Target, the DUF4174 domain-containing protein from Aureimonas: MANPLAAVRWEQRVLLLFGREPAIQEQMGKLAIDENGLIERRLLVLSVDATVETFAGQPPAMLPSATDLRRQFGVDADSFYTAVLVGLDGGEKWRSTEITAPETIFAVIDAMPMRRAGSEPPRQP

Starting nanobody, numbered sequentially along the chain: EVQLVESGGGLVQAGGSLRLSCAASGFTISNVDLYWYRQAPGKEREWVAAIDTDGSTGYADSVKGRFTISRDNSKNTVYLQMNSLKPEDTAVYYCNVNSDNIHLPKFDYWGQGTQVTVSS

This is the structural model for those sequences.
């Protein structure tokens, strides 16, 4: 199985912060303001530059390599900044090359069907 | 036309078991993730279980160890085996198939639901 995030599937959502240290630090600084918001959404936040580091959430016993994550999500090693949000199902739900307000990221998560409140209404015939 | 039809609900005593079925038509389930949700009276709908195309499963904390999701691609059907039922499991149970991966076509289909009532 070549899924680098398989260990957290169905347990945590993942926010991958790819890029250079200054951009990653800026994004993490914004996220740090609402730590409870990250916890409530079961959000694992990983920074990905030359290595993979955990900023928030419950890391698996072995973190995937930066190379494997870049290959899986199609993010070039020379990209200055790319954020990728991965849902509980392991699918990519959102990405941006801009530093993003946590509220925007949280709104994407809160619209996901598996978020514990506010499910989409059933589609009926 | 895509349809999901749940069945197998009913009245059961606490501690009992029930098996729900969801028959899909208008598409094959082999290449999609499948979900069960439930909604109790006066409550918001909540996720219960998921199964992916490879058979990997996930469960809400409230049902882990008691409920088992499974799929039978040859019958185009997904199941929820519910054991050790409790009154708080009383709800309408919904089968769901969805995709919101930004690289894939989006869809979100629901069944009409089947009532499960657990008496004490």
């Amino acid at each position: 199985m070549a899924n680098p995030l398989a260990a957290v599937r169905w347990e945590q959502r993942v926010l991958l912060l790819f890029g250079r240290e200054p951009a990653i630090q800026e994004q993490m600084g914004k996220l740090a303001i609402d730590e409870n918001g990250l916890i409530e959404r079961r959000l694992l936040v990983l920074s990905v530059d030359a290595t993979v580091e955990t900023f928030a959430g419950q890391p698996p016993a072995m973190l995937p390599s930066a190379t494997d994550l870049r290959r899986q999500f199609g993010v070039d090693a020379d990209s200055f900044y790319t954020a990728v949000l991965v849902g509980l199902d392991g699918g990519e739900k959102w990405r941006s090359t801009e530093i993003t307000a946590p509220e925007t990221i949280f709104a994407v998560i809160d619209a996901m069907p598996m978020r514990r409140a506010g499910s989409e209404p059933p589609r009926q015939p | 036309e895509v349809q999901l039809v749940e069945s197998g609900g009913g009245l059961v005593q606490a501690g009992g078991s029930l098996r729900l079925s969801c028959a899909a038509s208008g598409f094959t389930i082999s290449n999609v993730d499948l979900y069960w949700y439930r909604q109790a009276p006066g409550k918001e709908r909540e996720w219960v279980a998921a199964i992916d195309t490879d058979g990997s499963t996930g469960y809400a904390d409230s049902v882990k160890g008691r409920f088992t999701i499974s799929r039978d691609n040859s019958k185009n059907t997904v199941y929820l085996q519910m054991n050790s039922l409790k009154p708080e499991d009383t709800a309408v149970y919904y089968c769901n198939v969805n995709s919101d991966n930004i690289h894939l076509p989006k869809f979100d289909y629901w069944g009409q639901g089947t009532q499960v009532t657990v008496s004490s």

Every structure and effect below was computed rather than measured, with outcomes drawn from comparisons of modelled interfaces.

With Asp54Arg + Tyr109Gly, predicted binding suffered badly. Neither Asp54 in CDR2 nor Tyr109 in CDR3 had made steady contact with the target, so lost contacts did not explain why the mutant could not be placed reliably. The starting nanobody remained the working design.

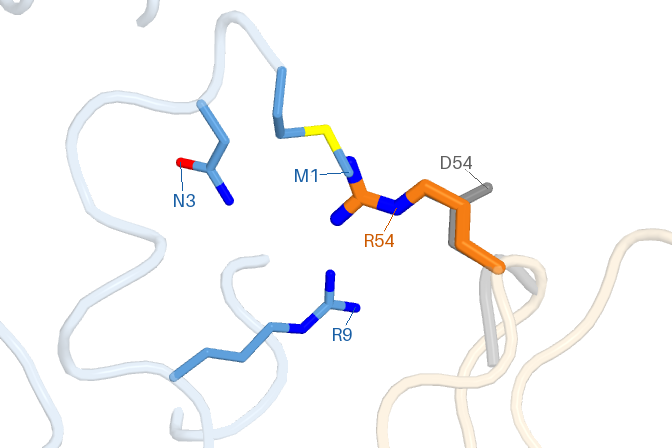
Asp54Arg overlaid on the earlier pose, with the old side chain gray, the new one orange, and target Met1, Asn3 and Arg9 blue. Only one of the repeated predictions is pictured each time, with dashes for its possible hydrogen bonds; only those that persist from model to model count as bonds in the text.

For Asp52Asn + Ile102Asp + Tyr109Gln, predicted affinity was sharply down, and no dependable complex emerged. In CDR2, Asp52 had formed a salt bridge with target Arg9. In CDR3, Ile102 had paired backbones with target Glu92 and rested against Glu92, Lys93 and Trp94. A carboxylate probably suited that spot poorly, though the three changes could not be separated.

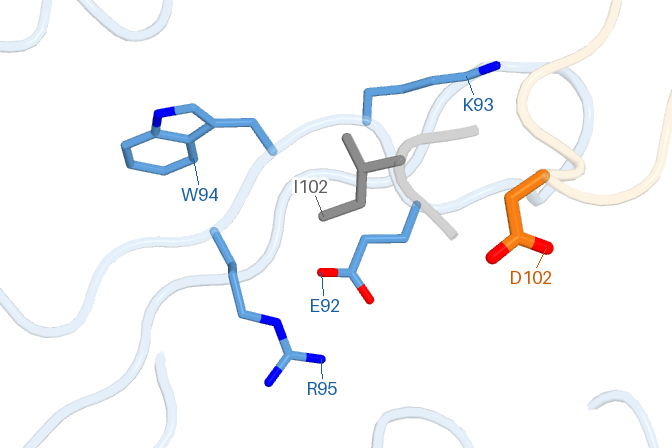
Ile102Asp overlaid on the earlier pose beside target Glu92, Lys93, Trp94 and Arg95.

The modelled effect of Asp52Glu + Ile102Val was much weaker target engagement, with the binding position left uncertain. Both changes preserved chemistry but altered size. The longer acid may have fitted target Arg9 poorly, or valine may have covered less of the target's Glu92 to Trp94 stretch.

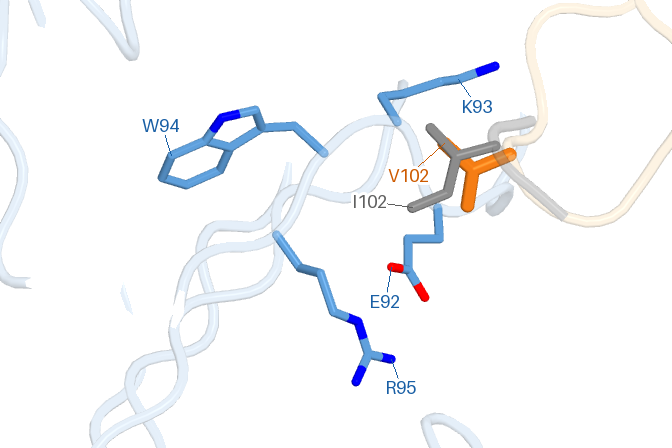
Ile102Val with target Glu92, Lys93, Trp94 and Arg95.

Ala50Ile + Asp108Thr was predicted to be highly detrimental to binding, and gave no convincing arrangement. Ala50 in CDR2 had sat against target Trp10, whereas Asp108 in CDR3 had only grazed target Arg123. Crowding of the tryptophan by a branched side chain was plausible, although neither change was tested alone.

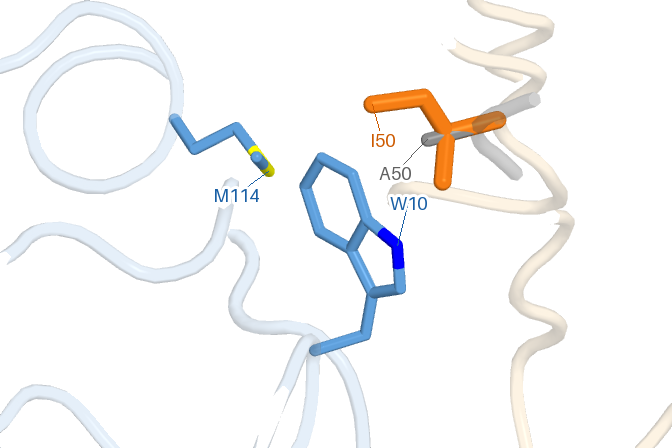
Ala50Ile with target Trp10 and Met114.

Compared with the working design, the Gly58Gln mutant showed a large loss of predicted affinity. Gly58 in CDR2 had lightly touched target Trp10, and with glutamine the nanobody had no clear placement. The site may have lacked room for a side chain, or needed glycine's backbone flexibility.

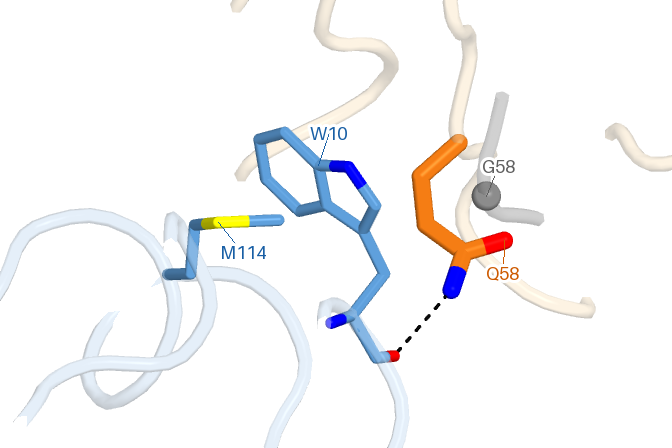
Gly58Gln with target Trp10 and Met114.

Per the model, His103Tyr probably impaired recognition of the target. This CDR3 tyrosine kept histidine's hydrogen bond and packing with target Glu92 and added a hydrogen bond to target Arg95. However, binder Ile102 lost its contact with target Trp94, which may have outweighed the new bond in this background.

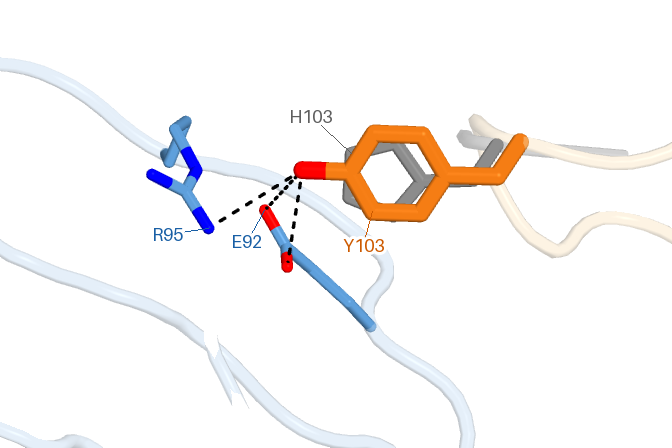
His103Tyr with target Glu92 and Arg95.

With Thr57Ser, predicted binding was essentially unaffected. Either residue at this CDR2 position only brushed target Trp10, suggesting that threonine's methyl group contributed little. Binder Arg45 stopped packing against target Pro122 at no evident cost. The starting sequence stayed as the working design.

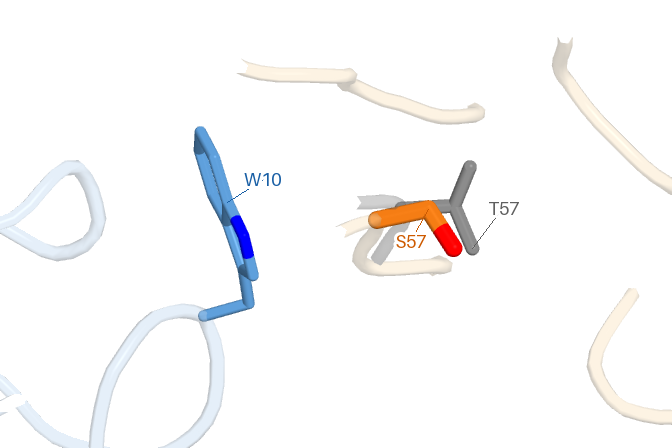
Thr57Ser with target Trp10.

For Asn98His, predicted affinity was up. Asparagine at this CDR3 position had hardly reached target Pro113, but histidine lay against it, and binder Asp100 gained contact with the same proline. The flat imidazole probably offered the proline ring a broader surface than the small amide had. This mutant became the working design.

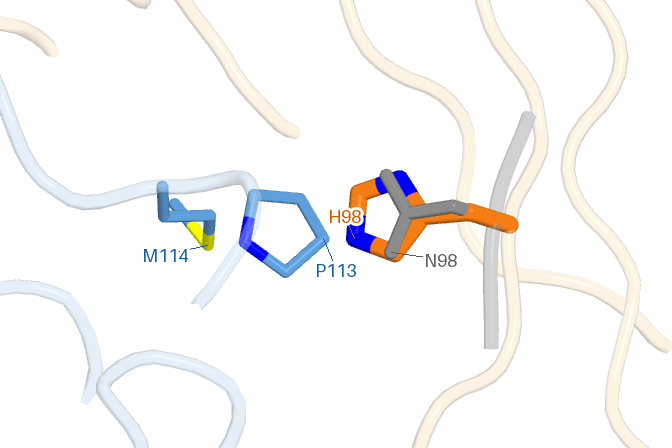
Asn98His with target Pro113 and Met114.

The computed effect of Thr53Tyr + His98Phe + Asn101Ser was greatly reduced engagement. Phe98 still met target Pro113, Tyr53 in CDR2 gained a glancing contact with target Met1, and Ser101 in CDR3 remained peripheral. However, the nanobody shifted. Its Trp47 gained contacts with target Ser119, while its Tyr35 left target Met114. Hydrogen bonds were also lost from binder Tyr37 to the target Pro113 backbone and from binder Ser56 to target Trp10. No single change could be blamed, and none was kept.

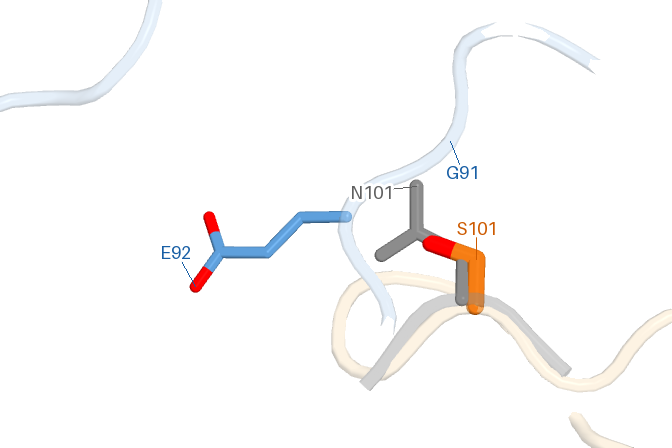
Asn101Ser with target Gly91 and Glu92.

Asp33Asn + Asp54Ser was predicted to be beneficial for binding. Asp33 in CDR1 had lain close to the like charge of target Asp89, so a neutral amide, only skimming target Trp10 and Asp89, plausibly eased repulsion. Position 54 made no steady contact before or after, though its contribution could not be excluded. Binder Asp52 moved its packing from target Arg9 to Trp10 while keeping the salt bridge, and binder Asp108 gained a salt bridge with target Arg116. Both changes entered the working design.

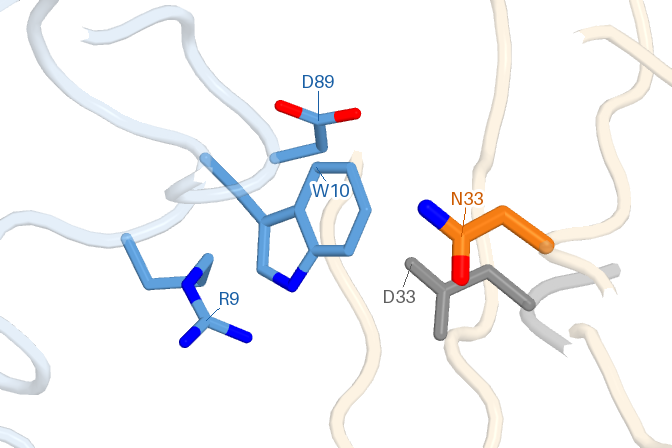
Asp33Asn with target Arg9, Trp10 and Asp89.

Compared with that working design, the Asp52Asn mutant showed a large drop in predicted affinity. The salt bridge to target Arg9 disappeared, and the amide made only faint contact with target Arg9, Trp10 and Asp89. Binder Tyr37 lost its hydrogen bond to the target Pro113 backbone, and binder Asp61 its salt bridge to target Arg42. Binder Tyr37 also replaced Glu44 against target Ala117. A new hydrogen bond from binder Asn33 to target Asp89 apparently did not compensate, and the change was not kept.

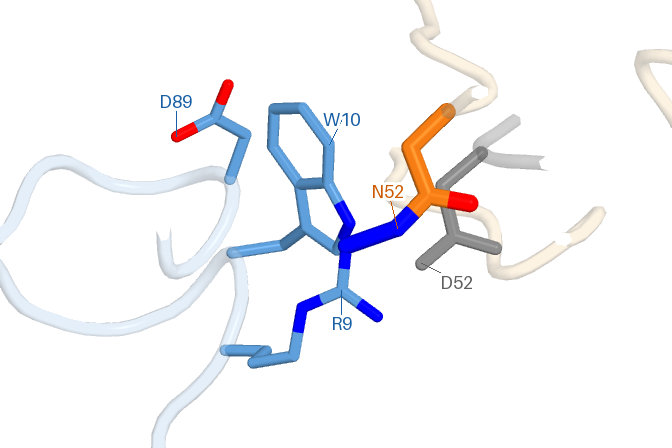
Asp52Asn with target Arg9, Trp10 and Asp89.

Per the model, Leu34Ala + Asp52Asn + His103Tyr probably enhanced recognition of the target. Asn52 again gave up the salt bridge, but this time it stayed against target Trp10 and hydrogen-bonded to the backbone of target Asp89. Tyr103 bonded to target Glu92 and Arg95, now without costing binder Ile102 its contact with target Trp94. Binder Asn33 gained a hydrogen bond to target Asp89, and binder Ser56 a backbone hydrogen bond to target Trp10, although binder Tyr37, Glu44 and Asp61 lost the same contacts as in the previous mutant.

Asp52Asn and His103Tyr had each been unfavorable alone, the latter in the starting background. Position 34 in CDR1 had no steady target contact as either leucine or alanine, but shrinking it may have let the neighboring loops settle differently. Leu34Ala was not tested alone, so the gain belonged to the combination, which became the working design.

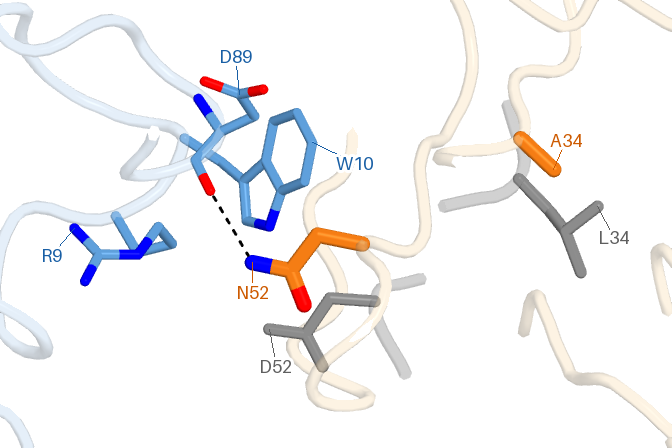
Asp52Asn + Leu34Ala with target Arg9, Trp10 and Asp89.

With Gly58Tyr + Asp108Glu, predicted binding suffered severely, leaving no trustworthy complex. Gly58 had been only marginally in contact with target Trp10, as had Asp108 with target Pro113. The result echoed Gly58Gln and fitted an intolerance of bulk at position 58, although the longer acid could also have contributed.

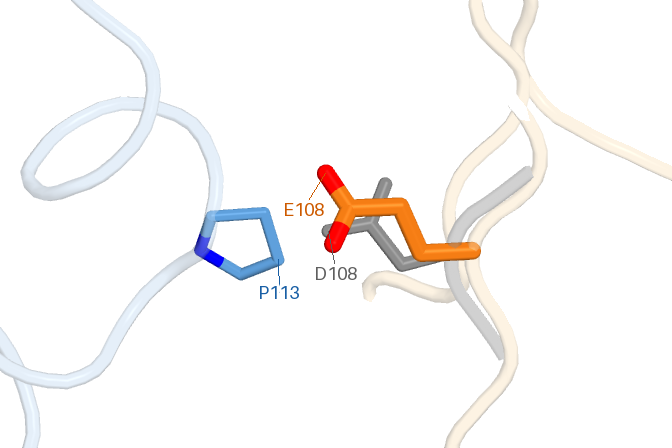
Asp108Glu overlaid on the earlier pose beside target Pro113.

For Asp100Gly + Tyr103Gln, predicted affinity was far down, and the interface could not be modelled with confidence. Asp100 had formed a salt bridge with target Lys93 and nestled against both Lys93 and Pro113, while Tyr103 had engaged target Glu92 and Arg95. Removing the acid and the aromatic ring together probably deprived CDR3 of much of its grip.

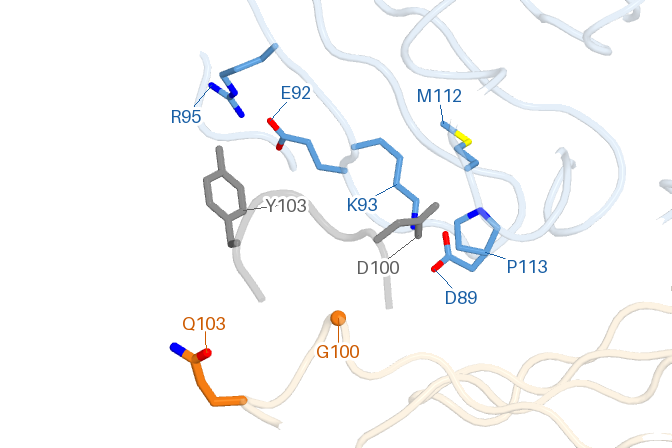
Asp100Gly + Tyr103Gln overlaid on the earlier pose beside target Asp89, Glu92, Lys93, Arg95 and Pro113.

The modelled effect of Asp100Gln was a steep fall in engagement, again without a reliable placement. Glutamine removed a negative charge near target Asp89, but it was longer and could not form the salt bridge to target Lys93. Here that pairing and aspartate's compact fit seemed to matter more than any repulsion. The working design kept Asp100.

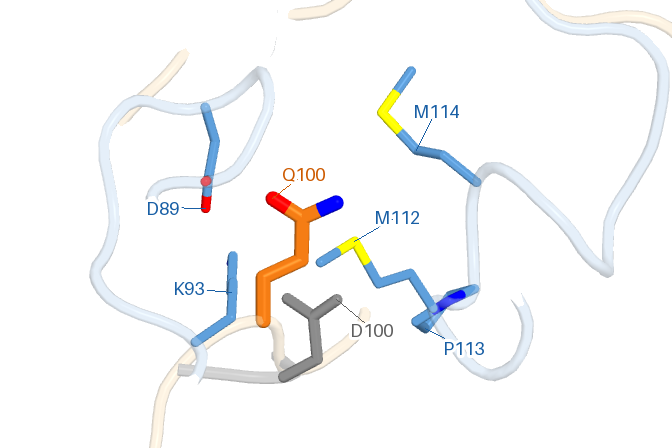
Asp100Gln overlaid on the earlier pose beside target Asp89, Lys93, Met112, Pro113 and Met114.

The best design overall carried Asp33Asn + Leu34Ala + Asp52Asn + Asp54Ser + Asn98His + His103Tyr. It was predicted to bind far better than the starting nanobody, through a confidently modelled interface.

Final sequence: EVQLVESGGGLVQAGGSLRLSCAASGFTISNVNAYWYRQAPGKEREWVAAINTSGSTGYADSVKGRFTISRDNSKNTVYLQMNSLKPEDTAVYYCNVHSDNIYLPKFDYWGQGTQVTVSS

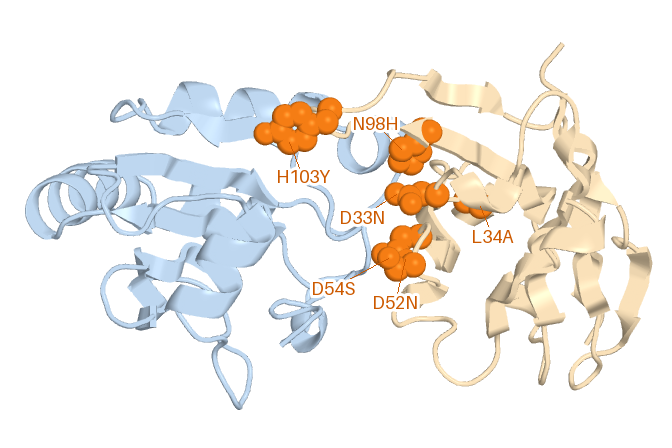
The final complex, with the target pale blue, the binder pale orange, and side chains that differ from the start as orange spheres.

The predictions favored a binder that covered the target's nonpolar side chains and placed polar partners around them. Binder Tyr35 and Trp47 supplied aromatic surfaces for target Met114, as did framework Tyr37 and Trp110 for target Ala117, while Tyr35 and the small Ala50 met target Trp10. Framework Lys64 paired with target Glu11. In CDR3, the favored residues were histidine at 98 against target Pro113, aspartate at 100 for target Lys93, and isoleucine at 102 along target Glu92 to Trp94.

Near target Asp89, neutral Asn33 was favored, tested together with Ser54. Binder Asn52 and Tyr103 were favored only jointly with Ala34; otherwise Asp52, paired with target Arg9, and His103 did better. The predictions argued against bulk at binder position 58 and loss of the acid at 100. Less certainly, because those changes came with others, they also argued against enlarging Ala50 or replacing Ile102 with a smaller or acidic residue.